# Design review of a minibinder against a LOR/SDH domain protein

The target is a LOR/SDH bifunctional enzyme conserved domain-containing protein from the Cyanobacteriota/Melainabacteria group, possibly just one domain of it.

Target sequence: MDYKCTVELKGDIFDTLRLTSVLDEIVDSGCICKIKELKVGEIRADDSYARIKIRSENRKALDDLIESLKKYGATPVKIVSKTIEIQGHIVDSLTLSKILDMIFSNNARCEVQEIKIGLEKKDFSYAKIKISTTNQQIMDNLLEKIIKQGAVLIEQ

Its site combines helices, exposed strand backbone and loops, and is met by the first two helices of a 92-residue minibinder.

Starting binder: SSLFRAFFQELKQAVKIALFFFFFGLMRKLKKNKKKIQEANELLKKQIRAIEKASEEDFEEVLQSNVQEALRFARQSGAGDVEDNFLDLAFN

Structure prediction before any mutation:
Amino acid sequence: MDYKCTVELKGDIFDTLRLTSVLDEIVDSGCICKIKELKVGEIRADDSYARIKIRSENRKALDDLIESLKKYGATPVKIVSKTIEIQGHIVDSLTLSKILDMIFSNNARCEVQEIKIGLEKKDFSYAKIKISTTNQQIMDNLLEKIIKQGAVLIEQ
Amino acid sequence: SSLFRAFFQELKQAVKIALFFFFFGLMRKLKKNKKKIQEANELLKKQIRAIEKASEEDFEEVLQSNVQEALRFARQSGAGDVEDNFLDLAFN
């Protein structure tokens, strides 16, 4: 049903109105978008970043839009996703907190898909988390650290 | 806790995106007025930076200040009753 593509925009995207122009063209094309990440450079406006997920029921319309957005510097990116499972006495050991800190420190995104917290510290707990990034090397490094904390990778 | 910090980062992203769509909608209404569009863009950047820098302790005050400033700008720019449509623009 839906065809999808994620694009990213980097640089002086606010002052040049490139981000606004990208959004205008997406809206005018009838495609649907979600901004997944947005950052304004702290000191320099040219360090700004946006990542936008675009959907359409029409593959040709999407492909034509993506090609047209290149004039604004919008480039397609591949999203790398992995799902992990964390079990045990994770509240007592701060394991979940450490793993979440690792994810956000590496500019990755997470979605908590399932969480069961035991009523007492000695009780069994469970968490299922989907991790997403645009960089395979970041994902590989992150998973290595997370697995050392006791997480289990679920292939999907 | 670290779980709260992770939630806080997601909240910041949601708020920044909502601010962007508010100003995006406003800029579309101001399409003929390049000066007002530039002013809106500068305010948007200022507000996103403020959200990015906000601590857990300061966040509510920063957000409240940002919202009031954004609404004041919309009224002064001749956008009419933007206040009545704020939620639609912010989450559109």

Binder helix 1 runs from target Ser97 and Leu100, past the strand around target Leu38, to a hydrophobic patch at target Leu23 and Val27. Helix 2 lies over target Phe14, Asp15 and the Val40 loop. All structures and binding outcomes here are a model's predictions, computed rather than measured. Substitutions always refer to the binder, and each mutant is made from and compared with the current lead, initially the starting design.

1. K16R with F24V gives a poorer predicted binder. Binder Phe24, in helix 1, covers target Thr20, Leu23, Asp24 and Val27, whereas valine only grazes Thr20. Arginine at position 16 keeps lysine's hydrogen bond to the target Leu38 backbone. Losing the broad aromatic surface is therefore the likelier cause, although the substitutions are not tested separately. The starting design stays.

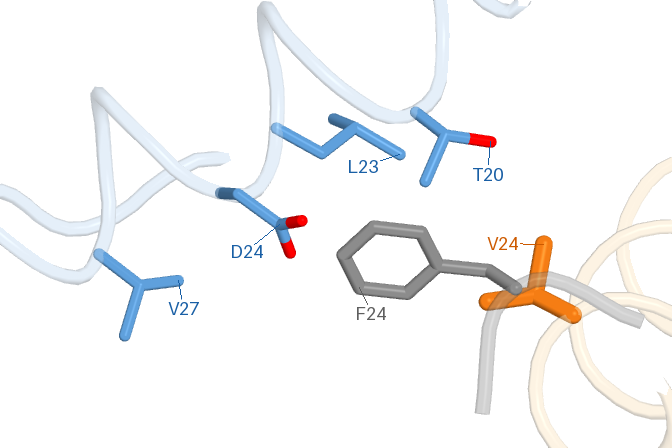
F24V beside target Thr20, Leu23, Asp24 and Val27, with the old side chain gray, the new one orange and target residues blue. Dashes in these pictures mark polar contacts in a single prediction; the discussion ignores those that don't recur across predictions.

2. The L3R, A6T mutant scores below the current lead. Early in helix 1, binder Ala6 sits against target Leu100 and Phe104, and binder Leu3 brushes Leu100. The mutant cannot be placed reliably, so its contacts are unknown. Added charge or a branched polar side chain may suit this nonpolar surface poorly.

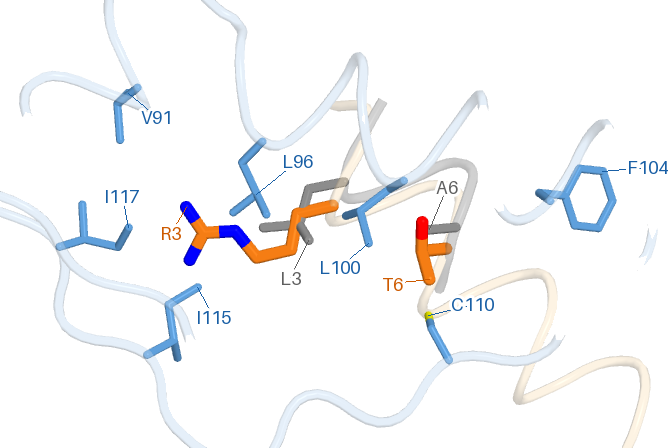
L3R and A6T near target Leu96, Leu100, Phe104 and Ile115.

3. With S2R and E52Q, the modelled interface improves. Binder Ser2 contacts target Ser97, while the longer arginine also reaches acidic target Asp101. In helix 2, binder Gln52 keeps the hydrogen bond to the target Val40 backbone but gives up packing against target Lys39. Both substitutions make the binder more positive, which may suit the site's many acidic residues. The pair is carried forward.

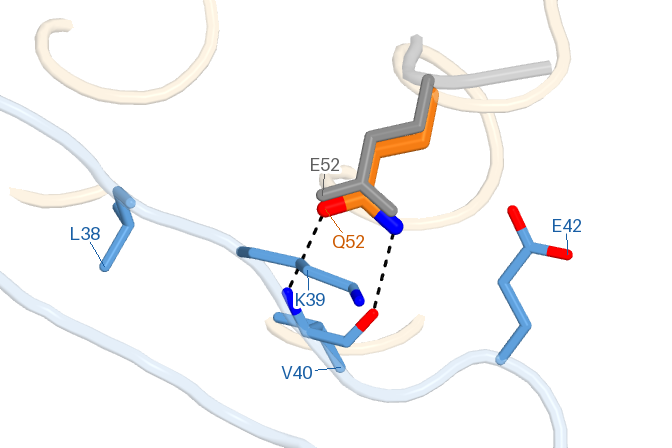
E52Q beside target Leu38, Lys39, Val40 and Glu42.

4. L44V plus K45V is predicted to be tolerated, with little net change. In helix 2, binder Leu44 rests on target Phe14, and binder Lys45 contacts target Phe14 and Val40 while forming a salt bridge with Asp15. Of these, the valines keep only the contact from position 45 to Phe14. Binder Glu42 also no longer lies near target Asp15, and relief of that repulsion may offset the losses. The current lead is retained.

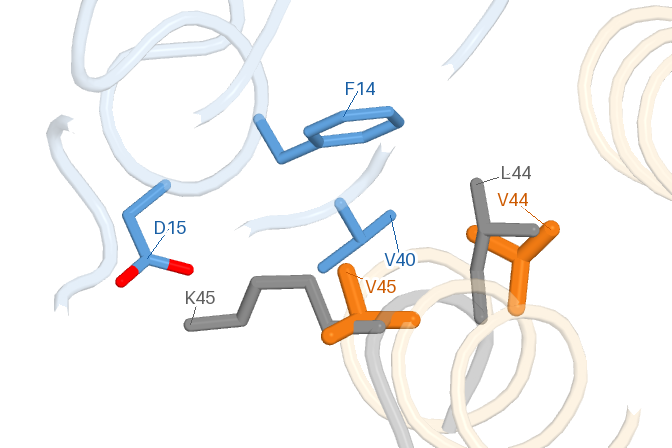
K45V and L44V with target Phe14, Asp15 and Val40.

5. R28F with K45R scores far below the current lead. Binder Arg28 forms salt bridges with target Asp24 and Asp28, which phenylalanine cannot do. Arginine at position 45 keeps the charge facing target Asp15 but has a broader tip than lysine. Either change could contribute, and the model finds no dependable arrangement of the complex from which to judge.

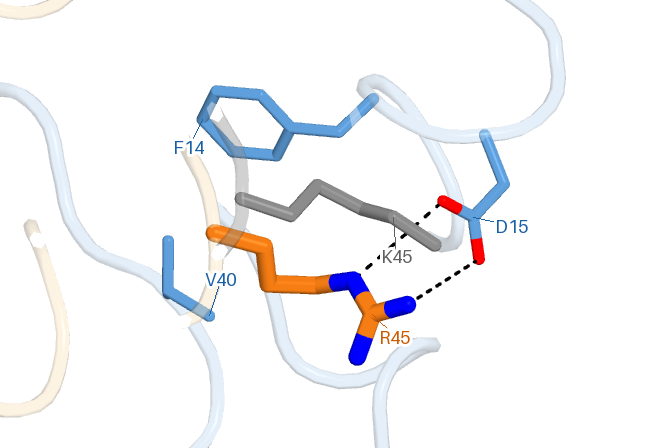
K45R near target Phe14, Asp15 and Val40.

6. Under A6N and K45L, the modelled interface deteriorates sharply. Binder Leu45 still lies against target Phe14 and Val40 but cannot pair with Asp15. Binder Asn6 keeps target Leu100 and adds Phe104, placing a polar amide against nonpolar groups. Since mutant 4 loses the same salt bridge without a net penalty, the cost may lie in burying that amide or in leucine's shape.

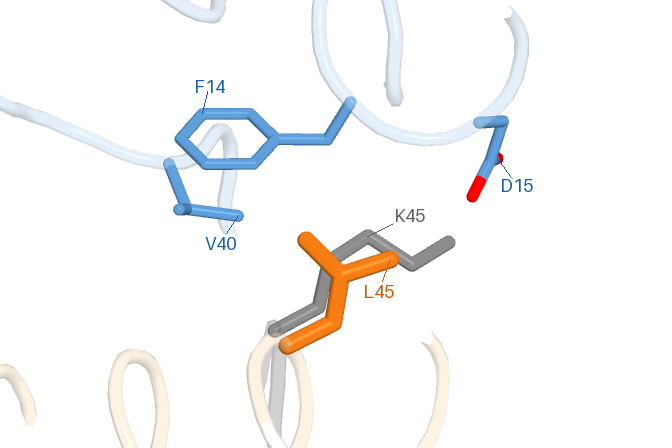
K45L beside target Phe14, Asp15 and Val40.

7. E10I and K16R together are predicted to be damaging. Binder Glu10, in helix 1, forms a salt bridge with target Arg109, which isoleucine exchanges for packing against target Phe104 and Cys110. Binder Arg16 again keeps the bond to the target Leu38 backbone. The new packing may not repay the lost polar interaction, though K16R, also present in mutant 1, could carry its own cost.

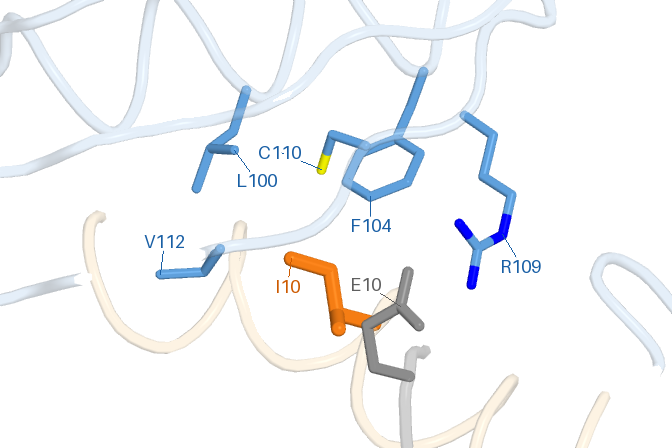
E10I among target Phe104, Arg109, Cys110 and Val112.

8. L44M with K45R makes a much poorer predicted binder. Binder Met44 keeps leucine's contact with target Phe14, and binder Arg45 keeps the salt bridge to target Asp15. However, binder positions 45 and 48 both lose Phe14, and binder Arg49 loses target Val40. These conservative substitutions appear to loosen the packing of helix 2 even though charge is preserved.

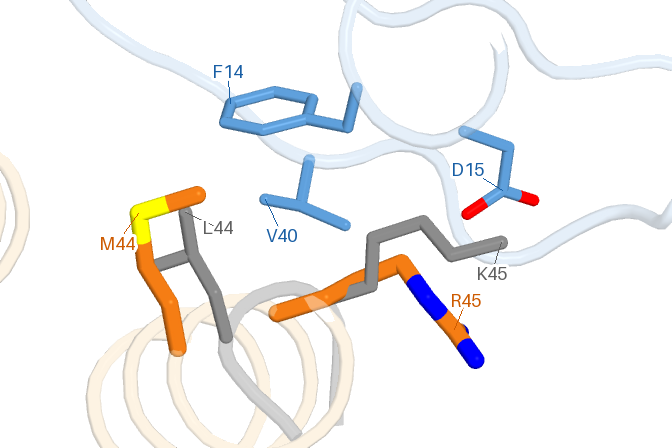
K45R and L44M with target Phe14, Asp15 and Val40.

9. The R2N, L3M mutant scores about level with the current lead. Binder Asn2 gives up arginine's packing against target Ser97 and Asp101, while binder Met3 settles against target Leu96 and Leu100, where leucine makes only glancing contact. The gain and loss plausibly cancel, and neither substitution is adopted.

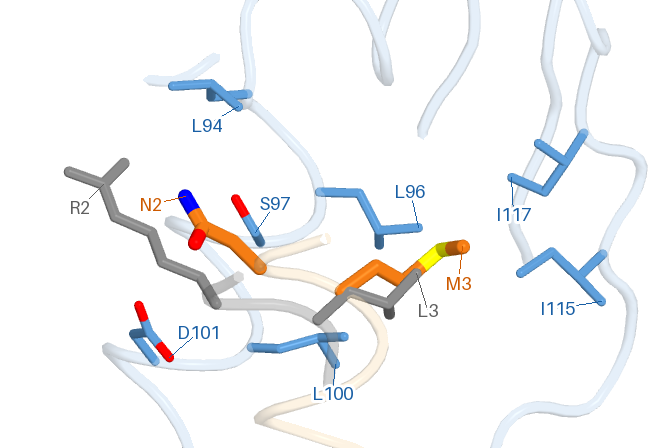
L3M and R2N near target Leu96, Ser97, Leu100 and Asp101.

10. Combining R2L, L3I, E10P and K45R gives a poorer predicted binder. Binder Leu2 loses target Ser97 and Asp101, and binder Ile3 reaches target Ile117. Binder Pro10 touches target Phe104 in place of the Arg109 salt bridge and, lacking a backbone NH, may strain helix 1. Binder Arg45 preserves lysine's contacts this time, so suspicion falls more on positions 2 and 10.

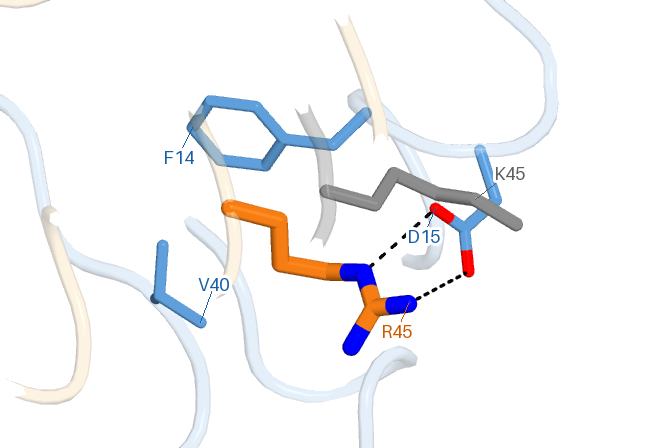
K45R alongside target Phe14, Asp15 and Val40.

11. With R2Q, F7L, E10V and Q52M, the modelled interface deteriorates. Binder Gln2 only skims target Leu94 and Ser97, and binder Leu7 gains just a slight touch on target Ile115. Binder Val10 and Met52 hold no lasting contacts, forfeiting the salt bridge to target Arg109 and the hydrogen bond to target Val40 respectively. Removing polar anchors from both helices probably explains the decline.

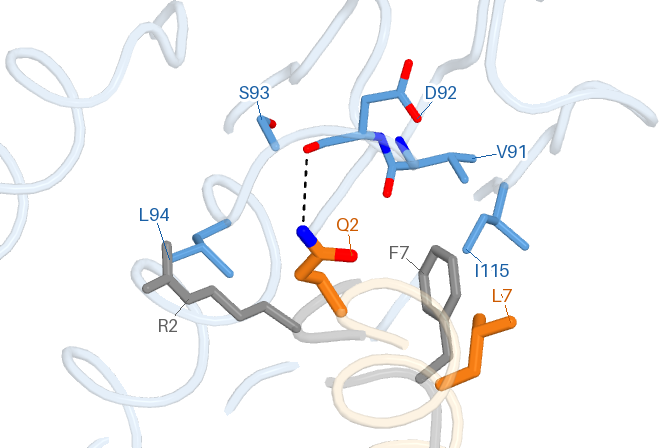
R2Q and F7L near target Leu94 and Ile115, with the old binder laid onto the new pose.

12. N41K plus R49N is predicted to be severely damaging. In helix 2, binder Asn41 hydrogen-bonds to the target Phe14 backbone, while binder Arg49 lies along target Val40 and bonds to the Gly41 backbone. Lysine may fit the first site badly, and asparagine may be too short for the second. The mutant's placement is too uncertain to confirm either idea.

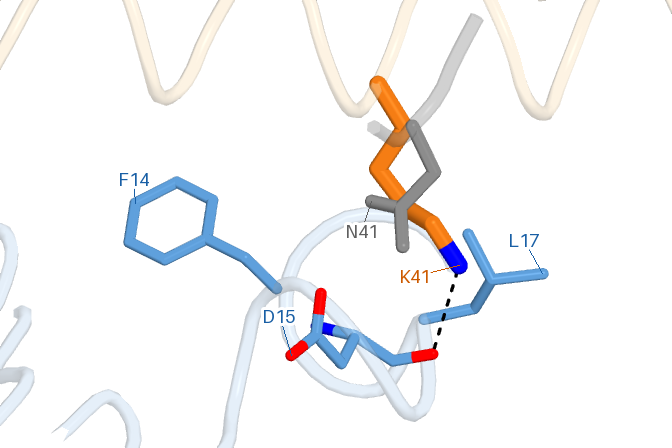
N41K beside target Phe14, Asp15 and Leu17.

13. F21E with K53R yields a better predicted binder. In helix 2, binder Lys53 hardly reaches target Glu42, whereas arginine forms a salt bridge with it. In helix 1, binder Glu21 loses phenylalanine's packing against target Leu23 and Ile35 and has no stable partner here, although neighbouring binder Phe20 gains target Phe14. The new salt bridge may outweigh the lost ring, but its effect is not isolated. Both substitutions enter the current lead.

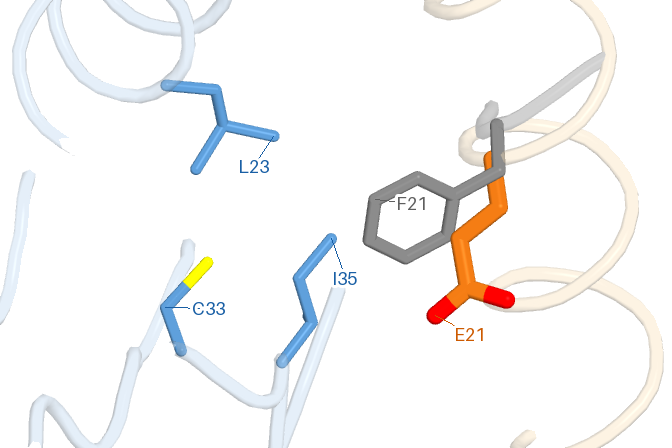
F21E near target Leu23, Cys33 and Ile35.

14. F7L, E10Q, I37V and L44A are jointly predicted to be advantageous. Binder Gln10 trades the target Arg109 salt bridge for packing against Glu111 and a hydrogen bond to the Val112 backbone, and binder Leu7 keeps the contact with target Val112. The smaller binder Val37 and Ala44 let go of target Leu17 and Phe14 respectively. An amide pairs well with exposed strand backbone, making Gln10 a plausible contributor. All four are carried forward.

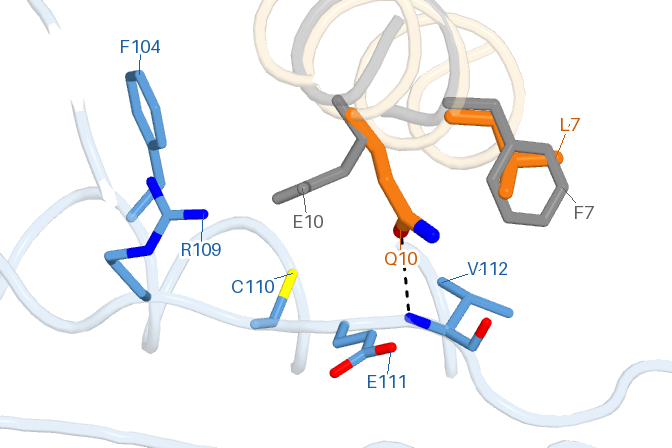
E10Q and F7L beside target Arg109, Glu111 and Val112.

15. N41S and L87Y leave the modelled interface essentially unchanged in quality. Binder Ser41 keeps the hydrogen bond to the target Phe14 backbone, suggesting that a hydroxyl can replace the amide. It loses target Leu17, which binder Val37 picks up. Binder position 87, in helix 4, has no persistent target contact with either side chain. The current lead stands.

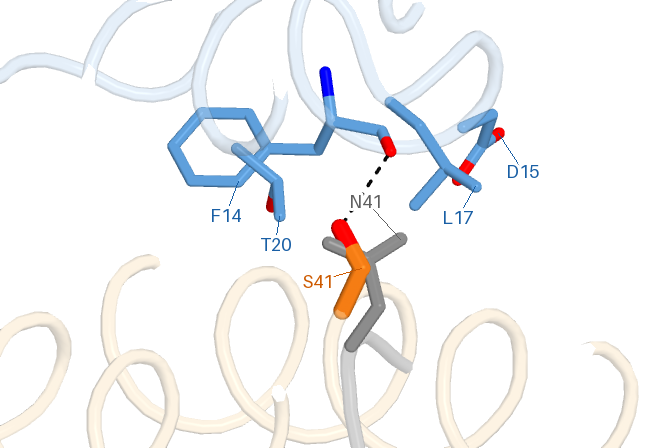
N41S with target Phe14, Asp15, Leu17 and Thr20.

16. The Q52H, R53L mutant scores below the current lead. Binder His52 still hydrogen-bonds to target Glu42 but loses glutamine's hold on target Lys39 and Val40. Binder Leu53 loses both the salt bridge and the backbone bond to Glu42. Binder Gln13 and Lys16 also release the target Leu38 backbone, so a weaker grip on this loop may affect how helix 1 sits.

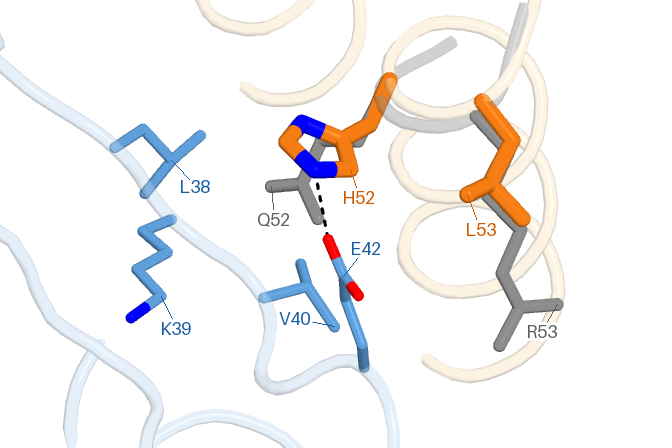
Q52H and R53L near target Lys39, Val40 and Glu42.

17. L7E, Q13E, E21A and N41Q produce a poorer predicted binder. Binder Glu7 only brushes target Val112, against which leucine packs. Binder Ala21 removes the salt bridge that Glu21 makes with target Lys34 in the current lead. Binder Glu13 keeps its contacts but brings negative charge beside target Glu37. These costs seem to outweigh the new hydrogen bond from binder Gln41 to target Thr20.

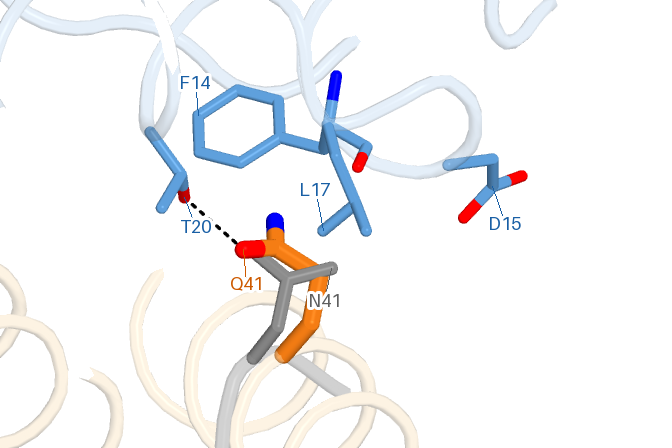
N41Q among target Phe14, Asp15, Leu17 and Thr20.

18. Q10L with I17Q is predicted to be damaging. Binder Leu10 shifts to target Phe104 and Cys110, losing the bond to the Val112 backbone, and binder Arg2, Leu3 and Leu7 all shed packing. Binder Gln17 keeps isoleucine's contacts with target Ile35 and Lys36 and adds a bond to the Lys36 backbone. Position 10 thus looks the likelier cause, consistent with the other nonpolar residues tried there.

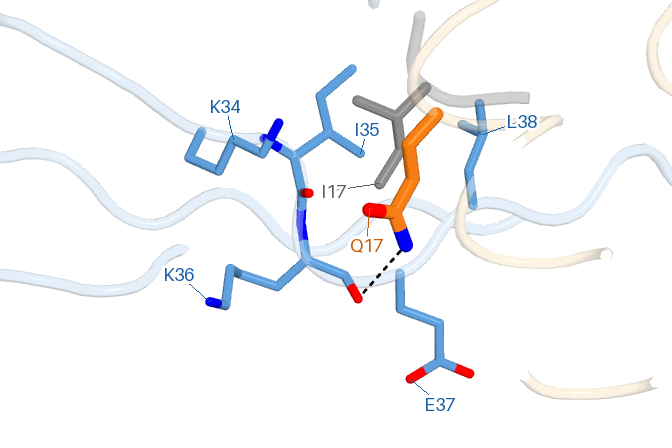
I17Q beside target Ile35, Lys36 and Glu37.

The best design overall is mutant 14, a far better predicted binder than the start, with a confidently modelled interface. It carries S2R, F7L, E10Q, F21E, I37V, L44A, E52Q and K53R.

Final binder: SRLFRALFQQLKQAVKIALFEFFFGLMRKLKKNKKKVQEANELAKKQIRAIQRASEEDFEEVLQSNVQEALRFARQSGAGDVEDNFLDLAFN

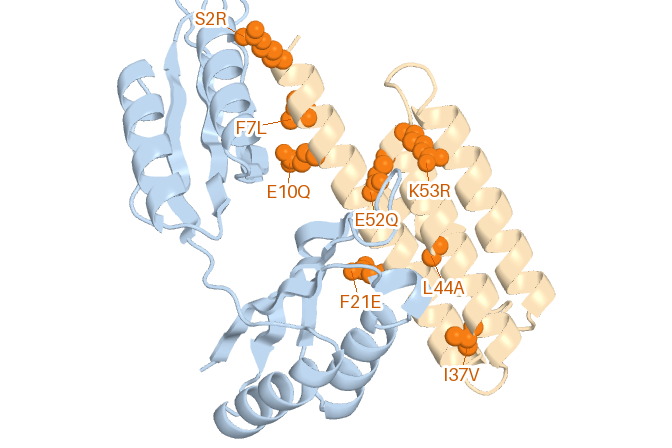
The final complex, with the target pale blue, the binder pale orange and side chains that differ from the start as orange spheres.

The predictions favor a hydrophobic centre on helix 1. Binder Phe20 covers target Phe14, Leu19, Leu23 and Leu38, and binder Phe24 spans the target helix from Thr20 to Val27. Nonpolar binder Leu3, Ala6 and Leu7 suit the surface around target Leu100 and Val112.

Around this centre, they favor polar side chains that reach target backbone: binder Gln10 to Val112, Gln13 and Lys16 to Leu38, Asn41 or serine to Phe14, Arg49 to Gly41, and Gln52 to Val40. They also favor positive charges opposite the target's acids, with binder Arg2 at Asp101, Arg28 at Asp24 and Asp28, Lys45 at Asp15, and Arg53 at Glu42. Large hydrophobic side chains at binder positions 21 and 44 appear dispensable.

Because substitutions always come in groups, advice on single positions is an inference. With that caution, the predictions favor binders that avoid a small residue at 24, nonpolar residues at 10, larger polar residues at 6, charges at 3 or 7, and arginine at 16. At 45 they favor keeping lysine over arginine or leucine, although valine is tolerated alongside L44V, and at 49, 52 and 53 they favor keeping the long polar side chains that hold the target's Val40 to Glu42 loop.